The target was a YlbF family regulator from Coprobacillaceae, or possibly one domain of it, and the binder was a nanobody of 123 residues.

Target sequence: MNEKIDNLVCAIKEDQRYINFIEASKLLEREDVHQLLIQYQTVLSKLNELKQFDQYIDNSKIRKELKDIKMQMASDDIIQNYYQCYHELNDLLAHVTHIVFNGISDSLDMTGINL

Starting nanobody: QVQLVESGGGLVQAGGSLRLSCAASGRGVNFEVMAWFRQAPGKEREFVAAVTYGGSTNYADSVKGRFTISRDNAKNTVFLQMNSLKPEDTAVYYCAATFFSEGGYDEGDFDYWGQGTQVTVSS

The predicted pose of the binder on its target:
């Protein structure tokens, strides 16, 4: 069992989608991209705190600031490539999970197990 | 750039059904959240339904059980199946999307919008 699991992990790590995600993650460390992501997280955290008290606090200025940052992120090739690679890797992992699940459930009595 | 184009609107009798489609085109259209909003004449735009990239859904109370949202990630398309339509459902329906989920379904949580498609439900 462990050898076969190790083989699956190795196959995933050799997949171009995994390799692309790792390379895209490294590119996020470029200082200008990193600072934009920090700004996004900071402003989003402030907005989420204010939403707890939305009926008492005007948050329109923070919402505009967040929208401007999101537009900058959406136009940044490094950030967009990262999210593209992230989604493609997640699709691979979801597909692997689906194959394993279907292979097991085809062989089992599914009475009393609802998947 | 990014374009969202709605289709499938029209005139239908009360109790009828319509299926709306919204196709996304352009760079980076793997949106984290895609949604439908609607705006009736003289009213504010309101949330209808949303679906995440992973398939999780959320619905406005007024449409639960009647409307079903779905998406095809390979085609970058979101659908809204509208059943048991009522005259109150008459509105312009807008497709909306965002790459960066803020955890809510307010109009301000979405960055990209389509032009809208008219749905008219006659009594």
């Amino acid at each position: 069992m462990n050898e076969k699991i190790d083989n699956l992990v190795c196959a995933i790590k050799e997949d171009q989608r995994y390799i692309n995600f790792i390379e895209a993650s490294k590119l996020l460390e470029r200082e200008d991209v990193h600072q934009l992501l920090i700004q996004y997280q900071t402003v989003l955290s402030k907005l989420n705190e204010l939403k707890q008290f939305d009926q008492y606090i005007d948050n329109s200025k923070i919402r505009k600031e967040l929208k401007d940052i999101k537009m900058q992120m959406a136009s940044d090739d490094i950030i967009q490539n990262y999210y593209q690679c992230y989604h493609e890797l997640n699709d691979l992992l979801a597909h692997v999970t689906h194959i394993v699940f279907n292979g097991i459930s085809d062989s089992l009595d599914m009475t009393g197990i609802n998947l | 750039q990014v374009q969202l184009v709605e289709s499938g609107g029209g005139l239908v009798q009360a109790g009828g059904s319509l299926r709306l489609s919204c196709a996304a085109s352009g760079r980076g259209v793997n949106f984290e959240v895609m949604a439908w909003f609607r705006q009736a004449p003289g009213k504010e735009r309101e949330f209808v339904a949303a679906v995440t990239y992973g398939g999780s859904t959320n619905y406005a109370d007024s449409v639960k059980g009647r409307f079903t949202i779905s998406r095809d990630n390979a085609k970058n398309t979101v659908f809204l199946q509208m059943n048991s339509l009522k005259p109150e459902d008459t509105a312009v329906y807008y497709c909306a999307a965002t790459f960066f989920s803020e955890g809510g379904y307010d109009e301000g949580d979405f960055d990209y919008w389509g032009q809208g498609t008219q749905v008219t439900v006659s009594s």

The site on the target was almost entirely helical. It included a basic group (K51, R63, K67, K70), a largely nonpolar patch (Y40, M73, A74, I79, Y83) and a polar stretch (Q80, Q84, H87, E88, D91). The nanobody met the first two mainly with CDR3, and the last with CDR1 and CDR2. Residues are numbered sequentially along each chain, without an antibody numbering scheme. All structures and outcomes were computed predictions, and none was tested by experiment. Each design was built on the baseline, the best sequence up to that point, and compared with it.

## Design 1: F100→Y

Replacing F100 in the binder's CDR3 with tyrosine was expected to hurt. The phenylalanine had nestled among target Y40, K70, M73, A74, I79 and Y83, with a backbone hydrogen bond to K70. A hydroxyl can be costly to bury, but the variant gave no reliable binding geometry in which to check that explanation.

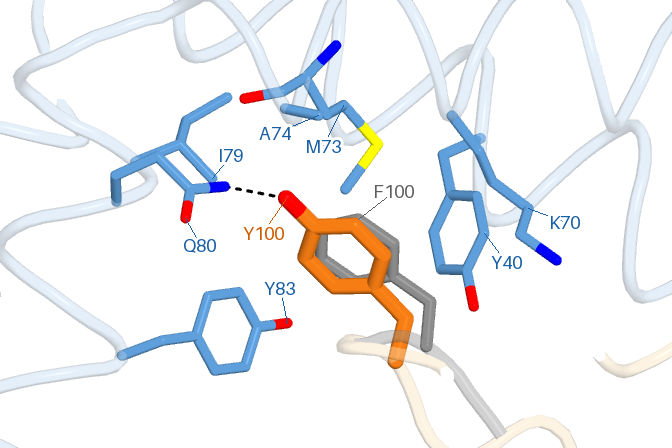
F100→Y beside target Y40, K70, M73, A74, I79, Q80 and Y83, with the old side chain gray, the new one orange and target residues blue. The close-ups each come from a single predicted structure, whose polar contacts are dashed; the text counts only contacts that most of the models share.

## Design 2: G108→E

G108→E, also in CDR3, was expected to make little difference. Glycine had made no lasting contact, whereas glutamate lay against target R63. The charges were complementary, but no salt bridge appeared, and the starting sequence remained the baseline.

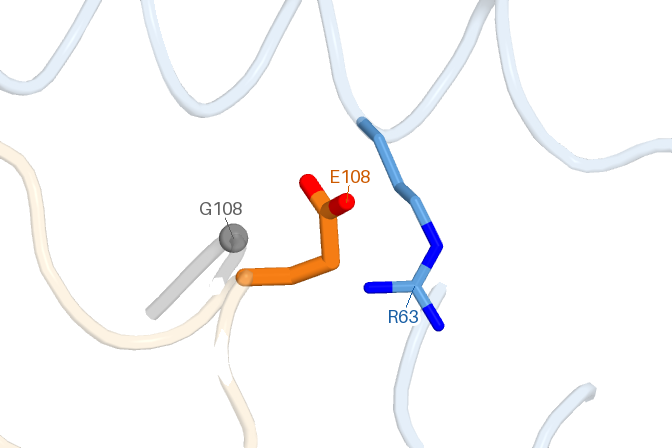
G108→E beside target R63.

## Design 3: N30→M

In CDR1, N30→M was predicted neither to help nor to hurt. Asparagine had hydrogen-bonded to target Q84 and, through its backbone, to H87, against which it also rested. Methionine only grazed them, and binder F100 lost its backbone bond to target K70. The contacts did not explain why these losses were tolerated, and the replacement was not kept.

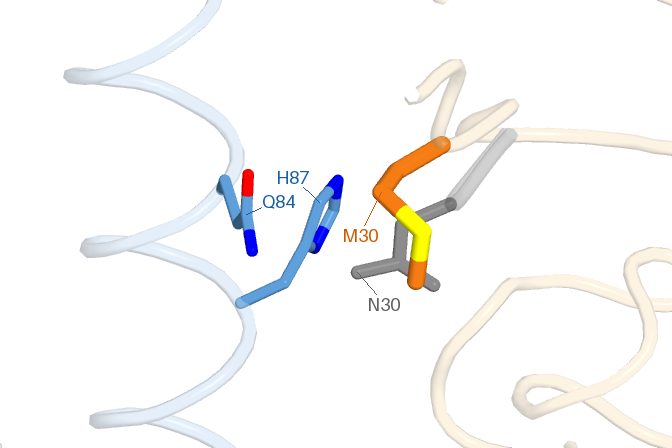
N30→M with target Q84 and H87.

## Design 4: F99→Y/D111→N

Together, the CDR3 replacements F99→Y/D111→N were expected to hurt badly. Binder F99 had rested on target A74, and D111 had formed salt bridges with target K67 and K70. The variant could not be placed with confidence. Losing a negative charge beside the lysines was a plausible cause, but this design could not separate the two replacements.

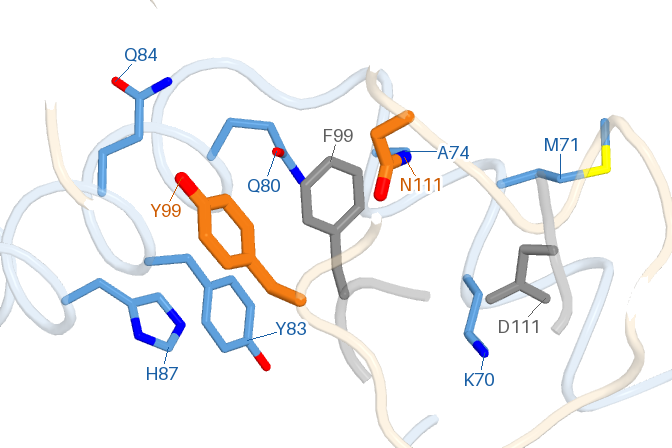
F99→Y/D111→N with target residues including K70, M71, A74 and Q80.

## Design 5: V29→F/G108→E

The pair V29→F/G108→E was expected to help. In CDR1, valine had made no persistent contact, while the larger phenylalanine reached target Q80 and Q84. Binder E108 again lay against target R63, and binder N30 lost its hydrogen bond to Q84. Since G108→E alone had been neutral, the gain probably came from the added aromatic surface, by itself or in concert with the glutamate. Both replacements entered the baseline.

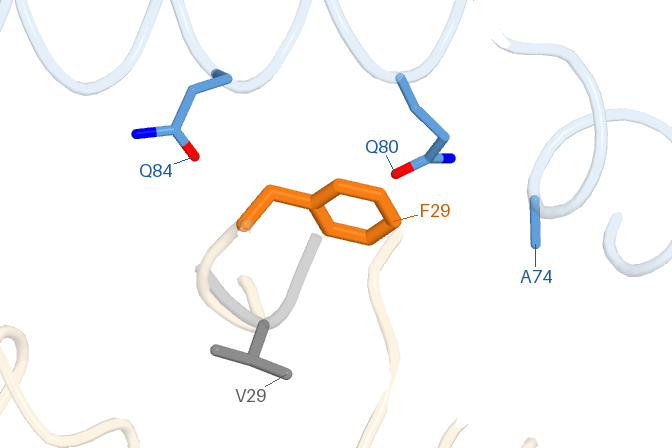
V29→F with target A74, Q80 and Q84.

## Design 6: F100→Y

On the new baseline, F100→Y was again expected to hurt. Tyrosine hydrogen-bonded to target Q80 and the backbone of M73, and stayed against M73 and Y83. However, it gave up phenylalanine's packing with K70, A74 and I79 and the backbone bond to K70. Here the new polar bonds apparently did not repay the poorer seating of the ring, and F100 stayed.

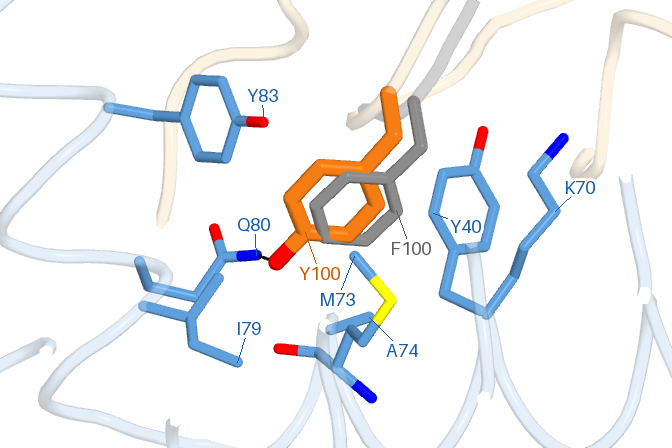
F100→Y among target Y40, K70, M73, A74, I79, Q80 and Y83.

## Design 7: F99→Y

Taken alone, F99→Y was expected to help. The ring rested on target A74 as before, and the gains appeared elsewhere: binder N30 made side-chain and backbone hydrogen bonds to target Q84, and binder E102 formed a salt bridge with target R63. Tyrosine may therefore have acted by adjusting how the loops sat. Y99 joined the baseline, and suspicion for design 4 shifted toward D111→N, although the backgrounds differed.

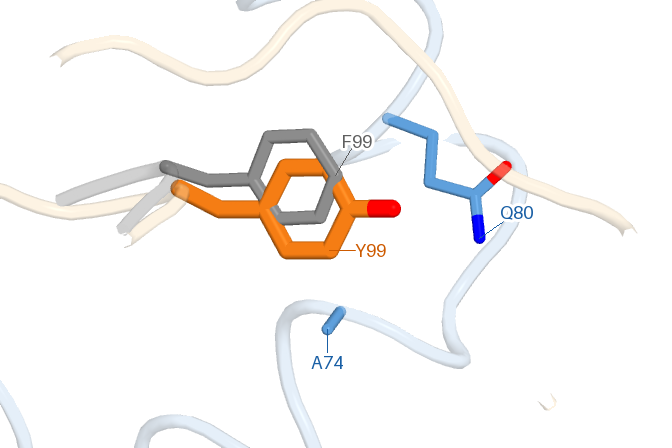
F99→Y beside target A74 and Q80.

## Design 8: Y53→H/Y99→K

Combining Y53→H in CDR2 with Y99→K was predicted to hurt. Histidine preserved the contact with target H87, but lysine only brushed A74, and binder N30 lost its backbone bond to target Q84. A flexible, charged chain seemed a poor substitute for a ring lying on alanine, though neither replacement was tested alone. Both were dropped.

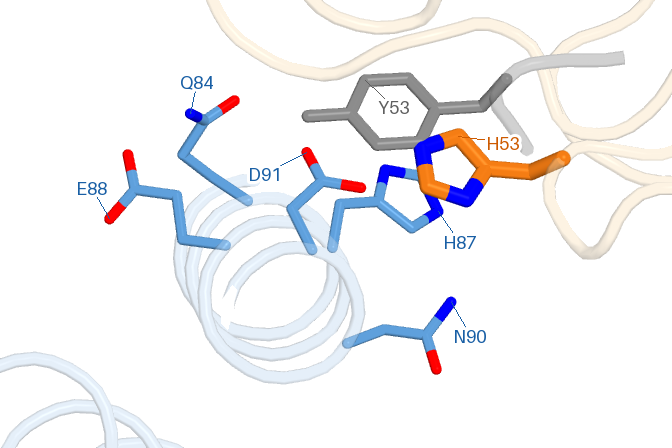
Y53→H with target Q84, H87, E88, N90 and D91.

## Design 9: Y99→S

Shrinking the side chain with Y99→S was expected to hurt. Serine lost the contact with target A74. Binder E102 gained packing against target K70, but the binder also lost the N30 backbone bond to Q84, the F100 contact with Y40 and the E102 salt bridge to R63. This suggested that the tyrosine, which was retained, supported contacts well beyond its own.

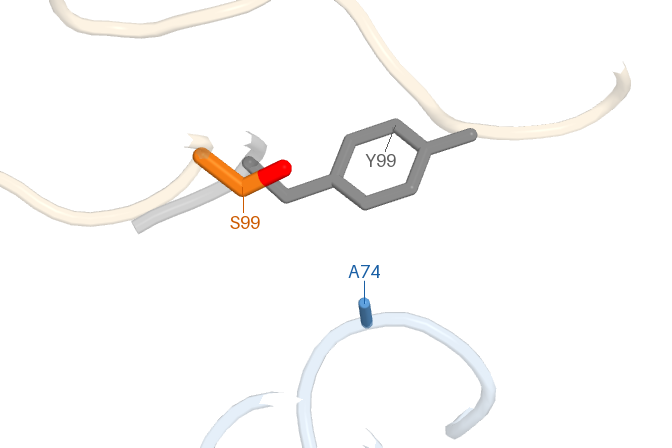
Y99→S beside target A74.

## Design 10: N30→D

No appreciable change was expected from N30→D. Aspartate, similar in shape to asparagine, kept the side-chain and backbone hydrogen bonds to target Q84. Binder F29 gained contact with target A74, while binder R27 lost its salt bridge to target D77. These shifts may have offset each other, and the baseline kept N30.

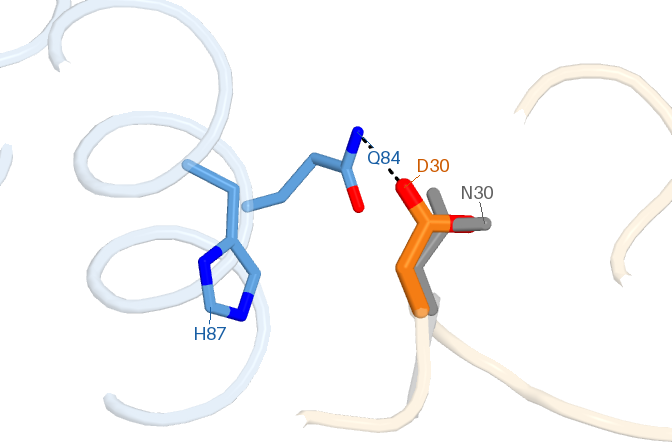
N30→D with target Q84 and H87.

## Design 11: D111→G

D111→G was expected to hurt severely. It removed the carboxylate that had paired with target K67 and K70, and no dependable complex emerged. Glycine might also have loosened the loop, but the similar result in design 4, where asparagine preserved the size, pointed to lost charge as the shared cause.

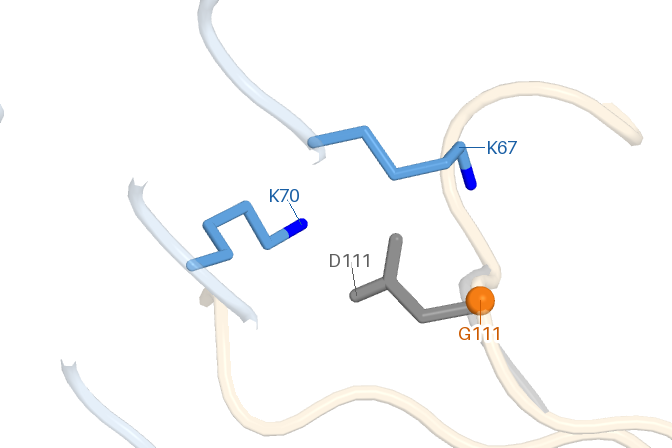
D111→G, with the variant laid onto the earlier design's pose, beside target K67 and K70.

## Design 12: Y112→R

At the end of CDR3, Y112→R was predicted to hurt. Tyrosine had only skimmed target M71 and A74, and arginine skimmed M71 alone. Although binder E102 gained contact with target K70, binder N30 and F100 lost their backbone bonds to the target, and F100 left target Y40. The tyrosine may have mattered mainly by positioning the loop, and it stayed.

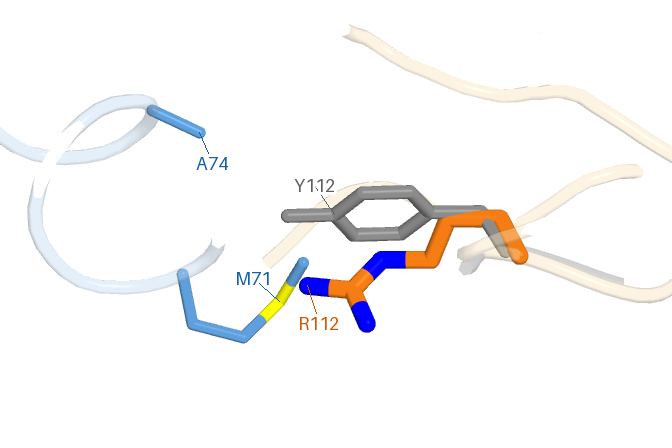
Y112→R near target M71 and A74.

## Design 13: F100→I

The replacement F100→I was expected to hurt greatly. Isoleucine still touched target Y40, M73 and Y83 and kept the backbone bond to K70, but no longer packed against K70, A74 or I79. Binder E102 traded its salt bridge with target R63 for a hydrogen bond to Y40 and contact with K70. Hydrophobicity alone seemed insufficient, as the smaller, branched side chain covered less of the patch than a flat ring.

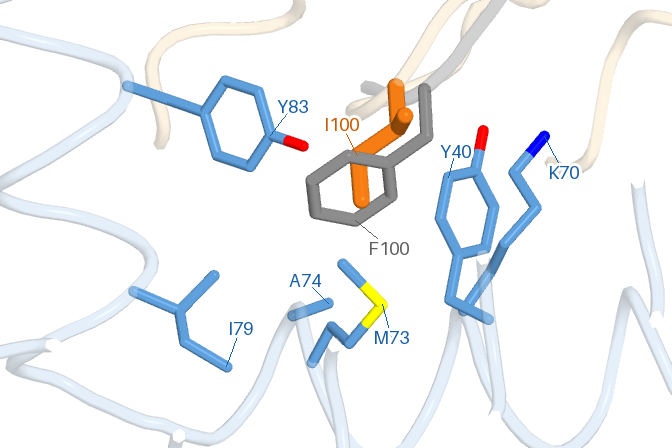
F100→I among target Y40, K70, M73, A74, I79 and Y83.

## Design 14: E108→M/F110→R

Within CDR3, E108→M/F110→R was expected to hurt by a wide margin. Binder E108 had lain against target R63 and F110 had lightly touched K67, whereas neither new residue held a contact. The binder also lost the E102 salt bridge to R63 and the F100 contact with Y40. A more positive loop would plausibly suit this basic surface poorly, but the blame could not be divided between the replacements.

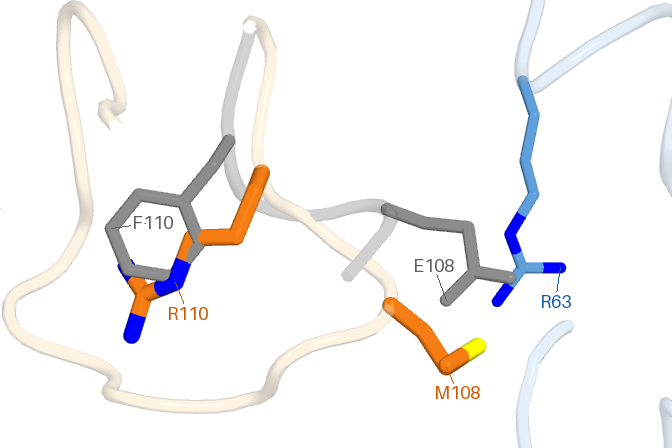
E108→M/F110→R with target R63.

## Design 15: Y112→V

Y112→V was expected to hurt as well. Valine lost the light contacts with target M71 and A74. Binder E32 picked up target Y83 and H87, but the binder's R27 salt bridge to D77, N30 backbone bond to Q84 and F100 contact with Y40 disappeared. Since both a charged and a nonpolar substitute fared worse, losing the tyrosine itself was the likely problem.

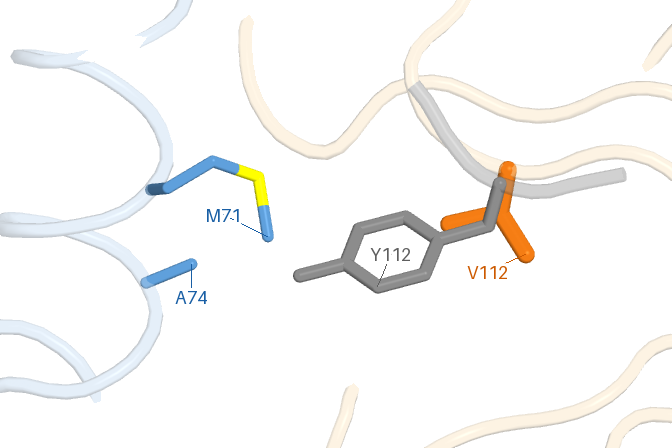
Y112→V near target M71 and A74.

## Design 16: F100→Y

With Y99 now in the baseline, F100→Y was expected to help. Tyrosine kept the packing against target K70, M73, A74, I79 and Y83, though not Y40, and held the backbone bond to K70. It added hydrogen bonds to Q80 and the M73 backbone. Binder N30, Y53 and E102 gained packing against target Q84, E88 and K70, respectively, while E102 lost its salt bridge to R63.

The same new hydrogen bonds had formed in design 6, but at the cost of much of the packing. The two sequences differed only at position 99, so Y99 apparently let its neighbor make those bonds while staying seated. Y100 was carried forward.

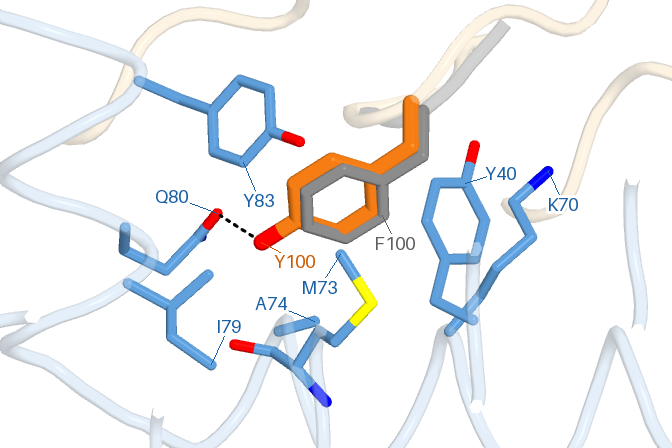
F100→Y with target Y40, K70, M73, A74, I79, Q80 and Y83.

## Design 17: Y53→H/Y99→S

Jointly, Y53→H/Y99→S was predicted to hurt badly. Binder Y53 had lain against target H87 and E88, and Y99 against A74 and Q80, but the variant had no convincing placement. Serine at 99 had already hurt on an earlier baseline and probably contributed, while the share of histidine remained unknown.

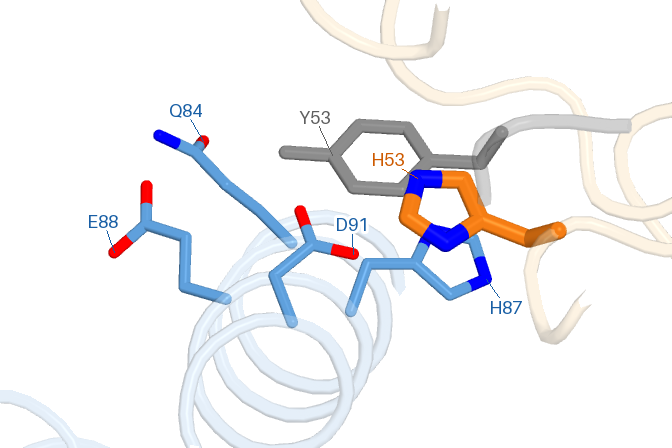
Y53→H with target Q84, H87, E88 and D91.

## Design 18: Y100→S

Y100→S was expected to hurt severely. Tyrosine had filled the target's nonpolar patch and bonded to K70, M73 and Q80, and without it no reliable complex was predicted. Serine offered a hydroxyl too, but presumably lacked both the reach and the broad surface of the ring. The baseline kept Y100.

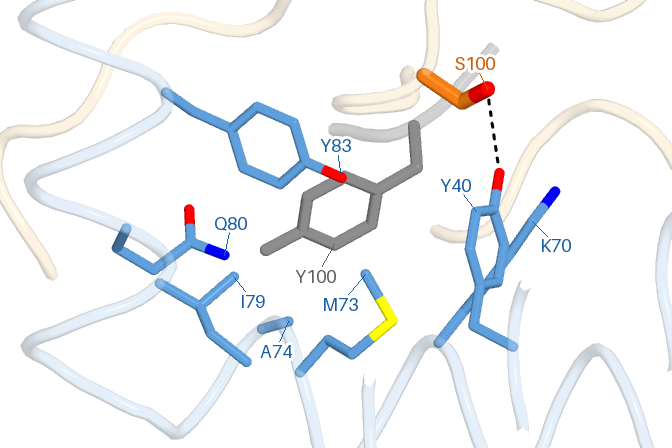
Y100→S among target Y40, K70, M73, A74, I79, Q80 and Y83.

## What the predictions favored

Design 16 was the best overall. It carried V29→F/F99→Y/F100→Y/G108→E, and its confidently modelled interface was predicted to be far better than the starting one.

Final nanobody: QVQLVESGGGLVQAGGSLRLSCAASGRGFNFEVMAWFRQAPGKEREFVAAVTYGGSTNYADSVKGRFTISRDNAKNTVFLQMNSLKPEDTAVYYCAATYYSEGGYDEEDFDYWGQGTQVTVSS

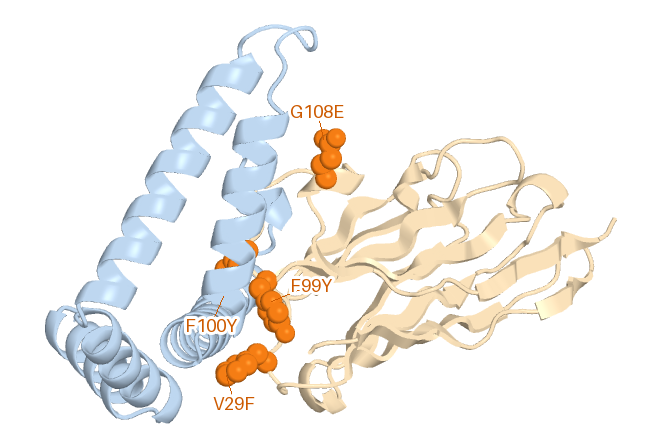
The whole final complex, with the target pale blue, the binder pale orange and side chains that differ from the start as orange spheres.

At the center, the predictions favored an aromatic ring at binder position 100, covering target M73, A74, I79 and Y83. Tyrosine was preferred there only when position 99, lying on target A74, was also tyrosine. Beside F99, phenylalanine did better.

Facing the target's basic group, they favored an acidic CDR3. The evidence was strongest for D111, which paired with target K70 in the final model, as did E102. E108 paired with target R63, although it had been neutral on its own. Along the polar stretch, they favored F29, introduced with E108, against target Q80. Binder position 30 tolerated methionine or aspartate, and Y53, against target H87 and E88, was never varied alone.

The predictions argued against small or nonaromatic side chains at binder positions 99 and 100, against removing the charge at 111 or making CDR3 more positive, and against replacing Y112, however slight its direct contact appeared.